A minibinder for a CCA tRNA nucleotidyltransferase

Target, the CCA tRNA nucleotidyltransferase from Gammaproteobacteria: MQVYLVGGAVRDELLCLPVKDRDWVVVGATPKQMAQQGFRPVGKDFPVFLHPKTHEEYALARTERKQGRGYKGFKVIASPEVTLEEDLLRRDLTVNAMAKDAAGKLYDPYNGQQDLNNKLLRAVSEAFSEDPLRVLRTARFAARFAHLGFSVEAGTLTKMQQLSSSGELSFLTAERVWVEVEKALATQTPSVFFKVLASVGAVEKLWPPLAKQLQENPACLAWLDKAATQPAKITISLPQRLALLGWGAAAEFAGQLASCLMLPKDYLKHLNALLAIQNQPALENLQAEAALAMFDALDAWRQVELFNAVIDLTGLTQATVHATELKNWLEAARAIKAADLVAQGIKGPQVGTELRKLRLEKLTGLALTNLA

Starting binder, 63 residues: MKLLKKFFRFFNKVFKDQPPLTFEKAWKIIEEENLENFQELFDYEAKKYGIPSQPLPEYDDDD

A model of the two together, with the target as the first chain:
Amino acid sequence: MQVYLVGGAVRDELLCLPVKDRDWVVVGATPKQMAQQGFRPVGKDFPVFLHPKTHEEYALARTERKQGRGYKGFKVIASPEVTLEEDLLRRDLTVNAMAKDAAGKLYDPYNGQQDLNNKLLRAVSEAFSEDPLRVLRTARFAARFAHLGFSVEAGTLTKMQQLSSSGELSFLTAERVWVEVEKALATQTPSVFFKVLASVGAVEKLWPPLAKQLQENPACLAWLDKAATQPAKITISLPQRLALLGWGAAAEFAGQLASCLMLPKDYLKHLNALLAIQNQPALENLQAEAALAMFDALDAWRQVELFNAVIDLTGLTQATVHATELKNWLEAARAIKAADLVAQGIKGPQVGTELRKLRLEKLTGLALTNLA
Amino acid sequence: MKLLKKFFRFFNKVFKDQPPLTFEKAWKIIEEENLENFQELFDYEAKKYGIPSQPLPEYDDDD
Repeated sequence: MQVYLVGGAVRDELLCLPVKDRDWVVVGATPKQMAQQGFRPVGKDFPVFLHPKTHEEYALARTERKQGRGYKGFKVIASPEVTLEEDLLRRDLTVNAMAKDAAGKLYDPYNGQQDLNNKLLRAVSEAFSEDPLRVLRTARFAARFAHLGFSVEAGTLTKMQQLSSSGELSFLTAERVWVEVEKALATQTPSVFFKVLASVGAVEKLWPPLAKQLQENPACLAWLDKAATQPAKITISLPQRLALLGWGAAAEFAGQLASCLMLPKDYLKHLNALLAIQNQPALENLQAEAALAMFDALDAWRQVELFNAVIDLTGLTQATVHATELKNWLEAARAIKAADLVAQGIKGPQVGTELRKLRLEKLTGLALTNLA
Repeated sequence: MKLLKKFFRFFNKVFKDQPPLTFEKAWKIIEEENLENFQELFDYEAKKYGIPSQPLPEYDDDD
């Protein structure tokens, strides 16, 4: 049995980047032999095992074999007879189809090293087109490595365009799509993911509302990259980054995007929150009535952390935003509590009216001191 | 580690009313109950809480 380090670990090592996850391929072993050496299977029928000490994932070498007759008579086969070259052939990109043995010898049957040197993202083979998710994965790698000068190889762009135009993207599960989008948002240049997908027609097919948004408000991608490159002491979360796709959009954009992109609850909350406040007058003109209207629009009274997160996004895109002052004003207004009014004998229907009046008076006072 | 990360994300979504399952706790249960794999762990916990058994997420291609 032969064990090889494969995939992103080999690529990242050659690029002199930190290697975070290691995936291994085992050639010439059966599941019984893996068990005899102390490996534990992850799933019931999966050819993937955990190392007994490191808990790293070891997969038996896999290939596609003709199972019989018919148009879709192929299936993935893991057996001791599958070669390393056969396993690497079914992978997405040449730069991800390299392996290294225990002695440190590099195996590169598909010229991944040449593509690394030329900074090209190239499909290994025609098998690229068998999983349409590879359109999104290639765009994600383009986003991840754009700062190193990588680009998608022309023939690979053609394959991505053909998959997009043929309708194959419609068969992707929402969860698999979201995983790629989230990984792309986490890169240094997340705009590249969307630009590559747009260039091959994938954005229009996957997310028609986003295609329209990118045409009408293309600066949203520049803000996305600005957020992704903030100094480490300034934390801009992935939900905050995604929300910037809505920069300049109408409120309906969030629901429209959510109809075609699975957005986790927290991501959708941030997007809706940005859409609700981005055009509020109080952002640039500190006035008590306008500030209260903005706090109501977001329900900032109950969602302080969400408000602070999206006010920071508006400050990122507009230098004239009074982010610090608005956060302080929210704190001051929240210190006036309904319970104190009830204790003074104010009746239930009148509590809300009186509470708003006192908050307005407080903020009016703060606005006058700022005009000094 | 990506198949395990998918497992814990899936498990904790299904069992959201329980404390999040960590690898250390999962491994301890597997050893103590003499379970063969993480599918059997899911089935063990699902039976405990009256939840239907479900297949684990599929193994994806490498990065």

The site includes target strands carrying D23, V48, L50, H55 and E57, a loop running from R40 to P47, and nearby arginines such as R62, R91 and R137. The binder meets the strands with its N-terminus, the loop with its middle, and the arginines with its acidic tail. Every structure and every effect on binding here comes from computation, not experiment.

Step 1. N37L changes a binder loop residue that rests against target P41 and G43. Compared with the starting design, predicted binding is weaker. Leucine keeps both contacts and also reaches target K44, so lost contact is no explanation. Asparagine may simply suit the shape of this loop better, and it stays.

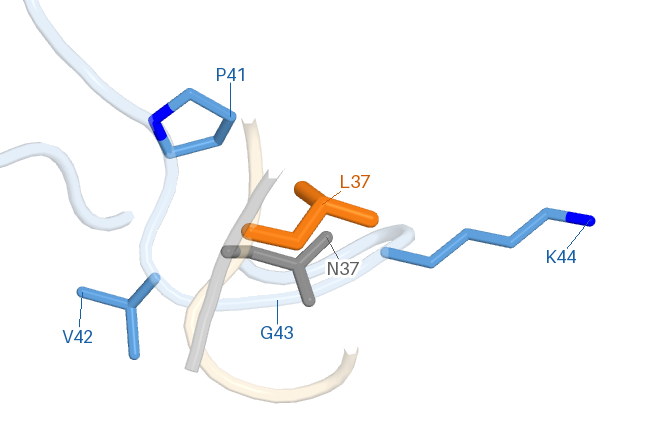
N37L, with the old side chain in gray, the new one in orange, and target P41, V42, G43 and K44 in blue. Throughout, dashed lines are the polar contacts of just the one model drawn; the discussion ignores those that don't recur across predictions.

Step 2. I30Q replaces an isoleucine in helix 2 that lies against target R40. Predicted affinity goes down, and the swap is dropped. The variant cannot be placed reliably on the target. A plausible reading is that the hydrocarbon stem of R40 prefers a nonpolar neighbor to an amide.

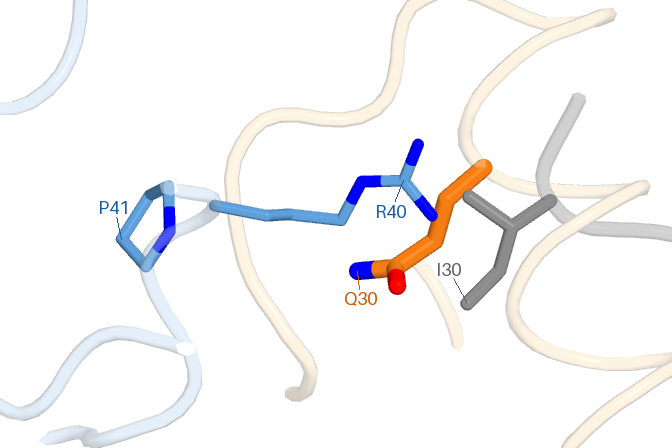
I30Q beside target R40 and P41.

Step 3. M1Y/L4M/D62Y alters both ends of the binder. M1 and L4 make backbone hydrogen bonds to target E57, and L4 touches target L50. In the tail, D62 pairs with target R91 and has a backbone hydrogen bond to R137. The swaps make predicted binding stronger, and all three carry forward. Y1 now lies against target K183, while M4 keeps leucine's contacts and adds target V42. Y62 hydrogen-bonds to target D131 and R134 and leans on L133, R134 and R137. Binder F23 also reaches target L50. Broader packing probably helps, but no single swap can take the credit.

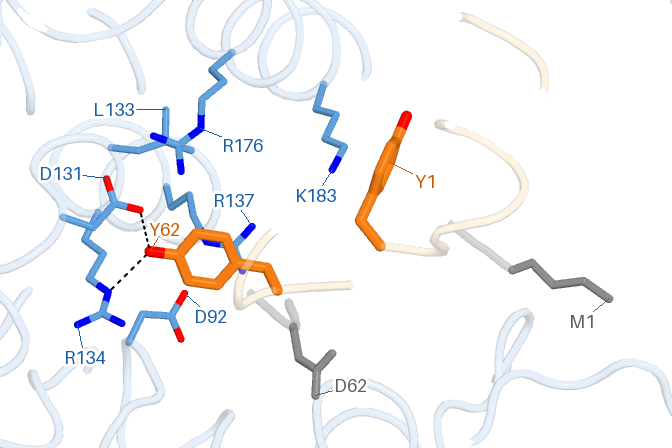
D62Y and M1Y with target D131, L133, R134, R137 and K183.

Step 4. W27E/Y59D/Y62D turns three aromatics into acids. W27 in helix 2 covers target R40, L50 and H55. In the tail, Y59 touches target F46 and R62, and Y62 sits around target R134. Against the best design so far, modelled binding is weaker, so the aromatics stay. E27 only grazes target H55. D59 and D62 form salt bridges with target R62 and R91, but also approach the target's acidic E57 and D23. Repulsion and lost packing likely outweigh the new charge pairs.

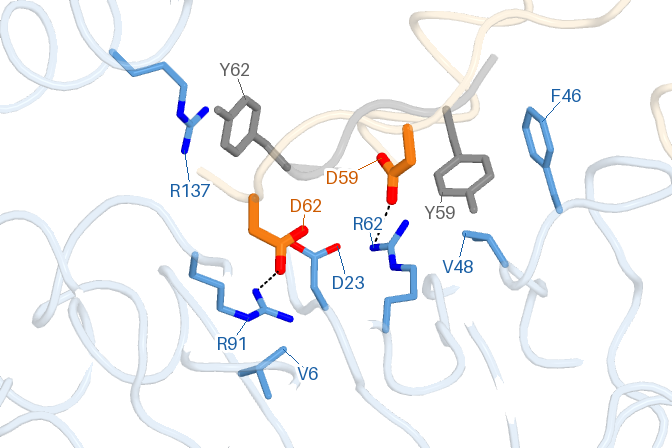
Y62D and Y59D with target D23, F46, R62, R91 and R137.

Step 5. K2A/L3E/M4H rewrites the entry to helix 1. K2 touches target D21 and E57, L3 sits on target V42, F46 and V48, and M4 on V42 and L50. The last two also make backbone hydrogen bonds to E57. Predicted affinity falls sharply, and the set is discarded. No dependable bound arrangement emerges. Putting a charge at position 3, against a hydrophobic patch, is a likely cause, though this step does not isolate it.

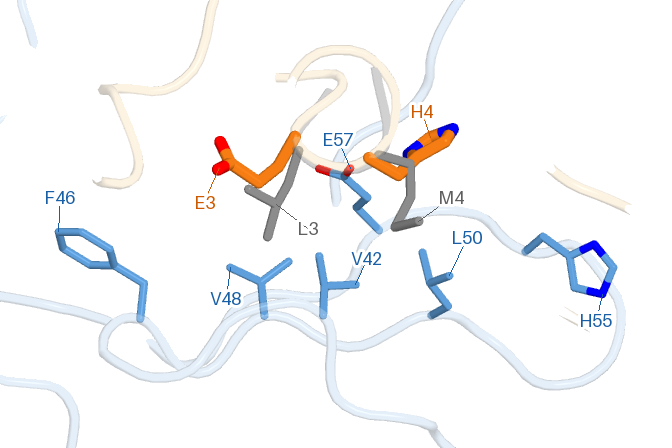
L3E and M4H with target V42, F46, V48, L50 and E57.

Step 6. F38I changes a helix 3 residue that contacts target V42 and L50 and bonds to V42 backbone to backbone. The swap makes predicted binding weaker, so F38 remains. Isoleucine preserves the V42 interactions but misses L50, as binder F23 now does too, and binder M4 loses V42. Despite some new contacts at the N-terminus, the shorter side chain appears to loosen a shared hydrophobic cluster.

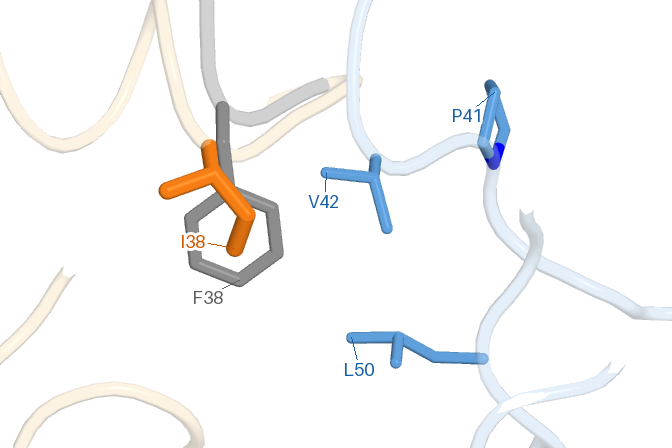
F38I beside target P41, V42 and L50.

Step 7. Y1R/R9Y/N37K involves three separate spots. Y1 rests on target K183, R9 in helix 1 brushes target E175, and N37 meets target P41 and G43. Relative to the best design so far, computed binding is much weaker, and none of the swaps is kept. The variant's placement is too uncertain to read contacts from. Losing N37 may contribute, as in step 1.

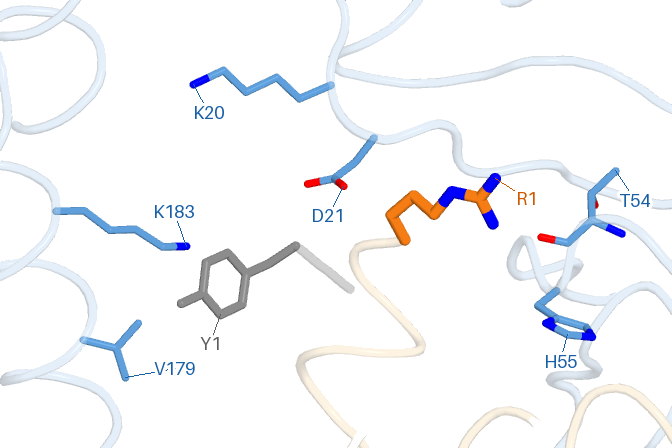
Y1R laid onto the earlier design's pose, with target K20, D21, H55, V179 and K183.

Step 8. K5R exchanges the helix 1 lysine that forms a salt bridge with target D21. Predicted affinity stays about the same. Arginine makes the same bridge, which suggests that either positive side chain serves. K5 is retained.

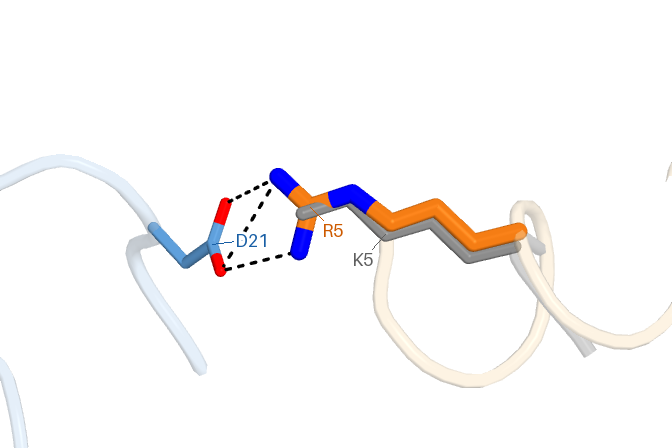
K5R beside target D21.

Step 9. L56M changes a loop residue in only faint contact with target V42, G43 and F46. It makes modelled binding stronger and joins the best design so far. Methionine merely skims V42 and G43, so the contacts do not explain the gain.

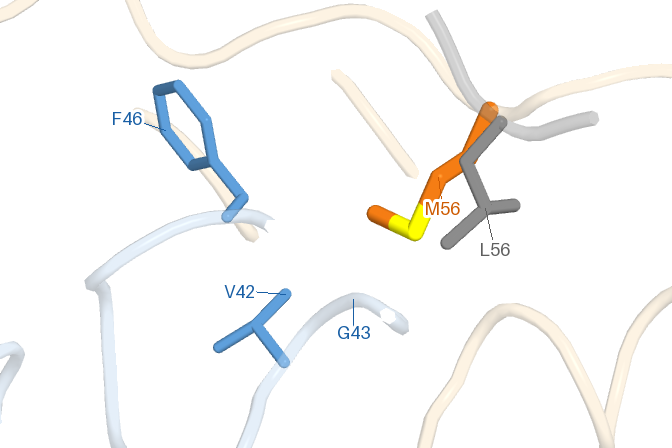
L56M with target V42, G43 and F46.

Step 10. K2G removes the side chain from a loop residue with a backbone hydrogen bond to target E57. Compared with the best design so far, predicted binding is stronger, and G2 is adopted. The bond to E57 survives, and neighboring Y1 gains packing and a backbone hydrogen bond with target D23, plus a hydrogen bond to the backbone of target W24. Glycine's small size and flexibility probably let the tyrosine settle against the strand.

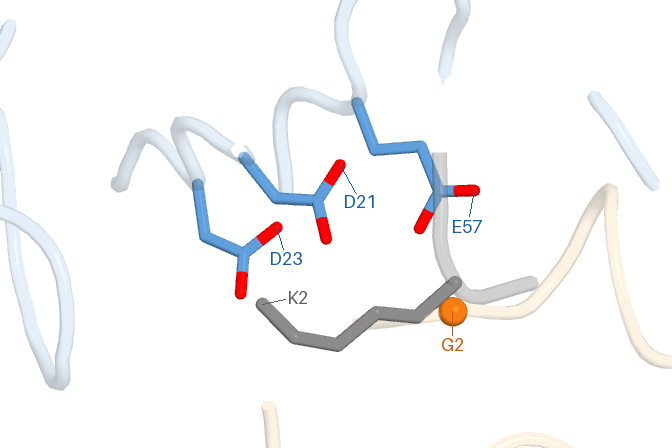
K2G with target D21, D23 and E57.

Step 11. Y1M restores the original first residue. At this point Y1 nestles among target D23, W24, E57 and A59, hydrogen-bonding to the first two. Predicted affinity goes down, so tyrosine stays. Methionine holds on to D23 and E57 but loses W24 and A59, and binder G2 loses its bond to E57. A large ring seems to fill this spot better than a flexible chain.

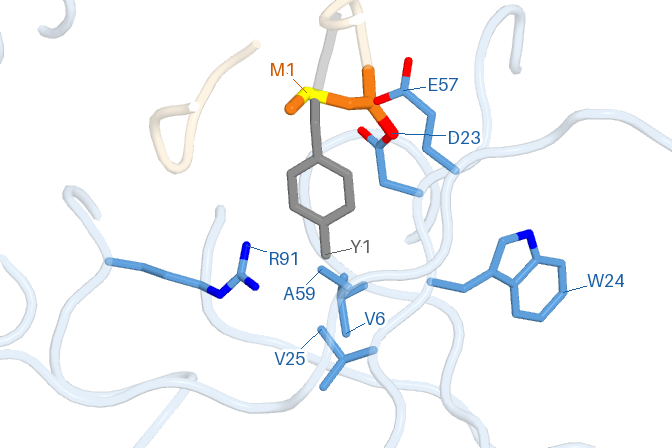
Y1M with target D23, W24, E57 and A59.

Step 12. I30L/E58F/Y62W changes helix 2 and the tail. I30 contacts target R40, E58 hardly reaches target F46 and K72, and Y62 engages target D131, L133, R134 and R137. Together the swaps make predicted binding stronger, and all are kept. The pose shifts, with L30 still on R40. F58 covers target V42, G43 and F46, while W62 moves to target F46, P47, V48, R62 and V76, partly taking over from binder Y59. The gain plausibly comes from burying this largely nonpolar surface, although each swap's share is unknown.

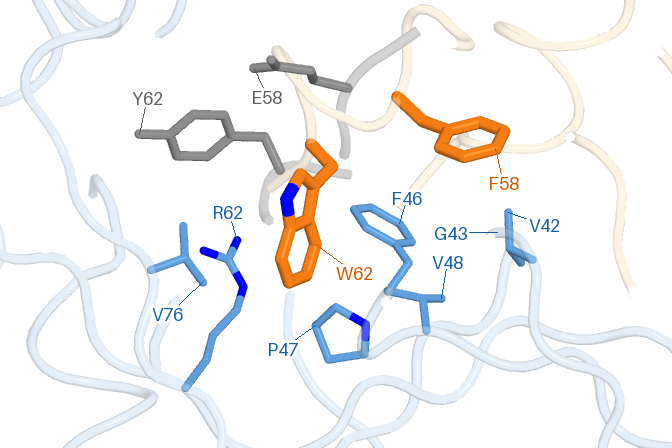
Y62W and E58F, with the old binder laid onto the new pose, beside target V42, F46, P47, V48, R62 and V76.

Step 13. D61W replaces a tail aspartate that forms a salt bridge with target R176. Against the best design so far, computed binding is stronger, and W61 carries forward. The tryptophan finds no consistent partner, and binder D63 loses its bridges to target R62 and R90. Binder Y59, however, trades a hydrogen bond to the target K44 backbone for packing against P47 and V76. The benefit may therefore be indirect, through how the tail lies.

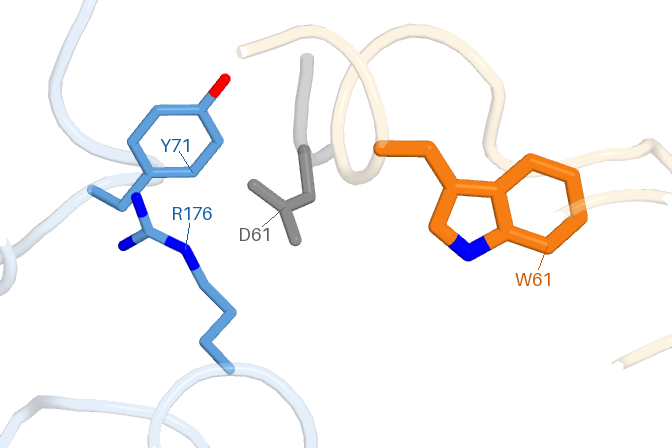
D61W with target Y71 and R176.

Step 14. Y1H/F23Y/W62D changes three aromatics. Y1 sits among target D23, W24, E57 and A59, F23 in helix 2 touches target L50 and H55, and W62 covers the patch around target F46. Predicted affinity drops steeply, and the swaps are set aside. Y23 keeps phenylalanine's contacts, but H1 loses W24 and A59. D62 touches F46 and pairs with target R62 while giving up the rest of the patch. Lost packing at the binder's two ends is the likeliest explanation.

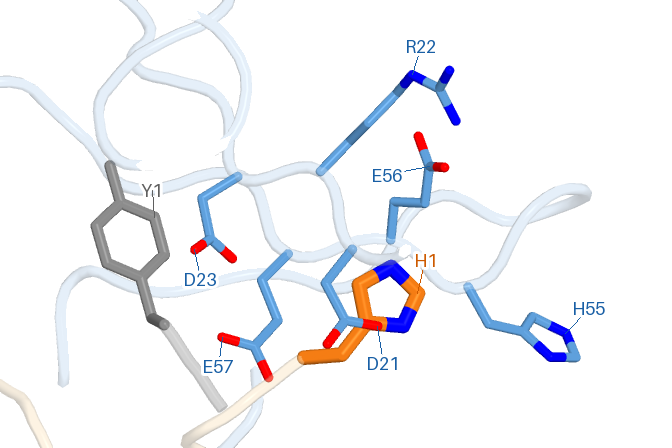
Y1H, with the old binder laid onto the new pose, beside target D21, D23, E56 and E57.

Step 15. N37Y returns to the loop asparagine against target P41 and G43. The swap makes predicted binding far weaker and is not kept. No trustworthy pose is available to inspect. Since leucine also fares worse here, as does the set containing lysine, this loop may need asparagine's compact shape or backbone preferences.

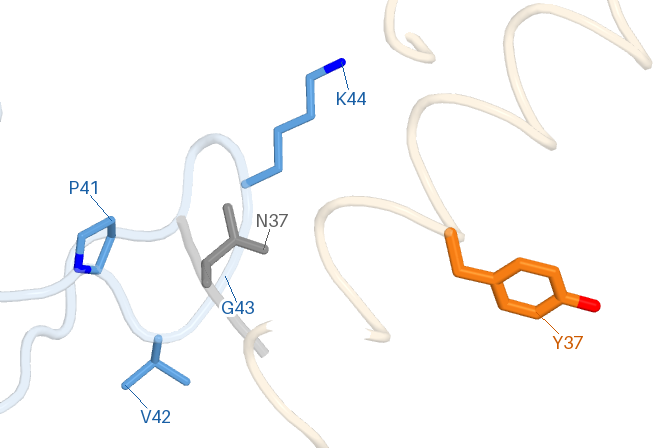
N37Y laid onto the earlier design's pose, with target P41, V42, G43 and K44.

Step 16. Y1W enlarges the ring that contacts target D23, W24, E57 and A59. Predicted affinity is essentially unchanged, and Y1 remains. Tryptophan adds target V6 and V25 but lacks the hydrogen bond to the W24 backbone, and the two effects may cancel.

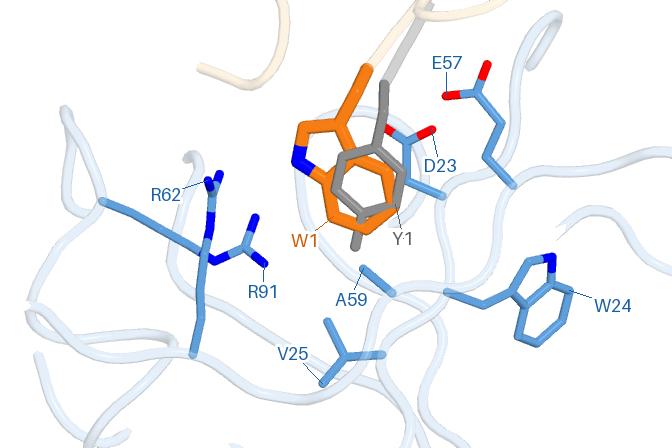
Y1W with target D23, W24, V25, E57 and A59.

The best design overall comes from step 13. It carries M1Y/K2G/L4M/I30L/L56M/E58F/D61W/D62W, has a confidently modelled interface, and is predicted to bind far more strongly than the start.

Final binder: YGLMKKFFRFFNKVFKDQPPLTFEKAWKILEEENLENFQELFDYEAKKYGIPSQPMPFYDWWD

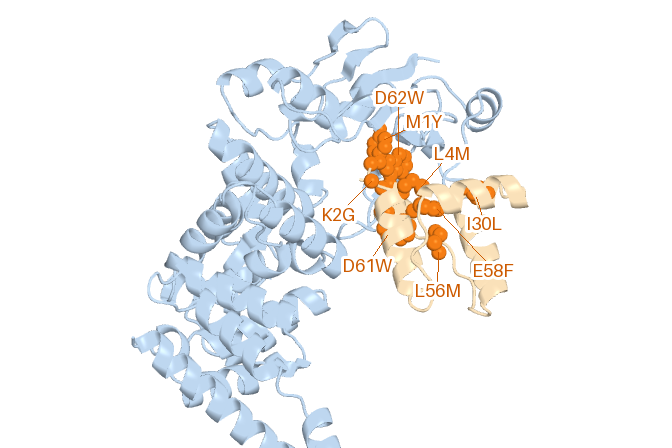
The final complex, with the target in pale blue, the binder in pale orange, and side chains that differ from the start as orange spheres.

What does this target want from a binder? The predictions favor nonpolar cover for target V42, F46, V48 and L50, supplied by binder L3 and M4 and by aromatics at 23, 27, 38, 58, 59 and 62. They favor tyrosine or tryptophan at binder position 1, followed by glycine, with backbone hydrogen bonds from positions 2 to 4 to target E57. Elsewhere on the binder, position 5 suits lysine or arginine opposite target D21, position 30 an aliphatic side chain against target R40, and position 37 asparagine. Binder M56 and W61 are favored for less clear reasons. The predictions argue against shrinking binder F38, adding bulk at 37, or replacing hydrophobic interface residues with acids, even where a target arginine offers a salt bridge.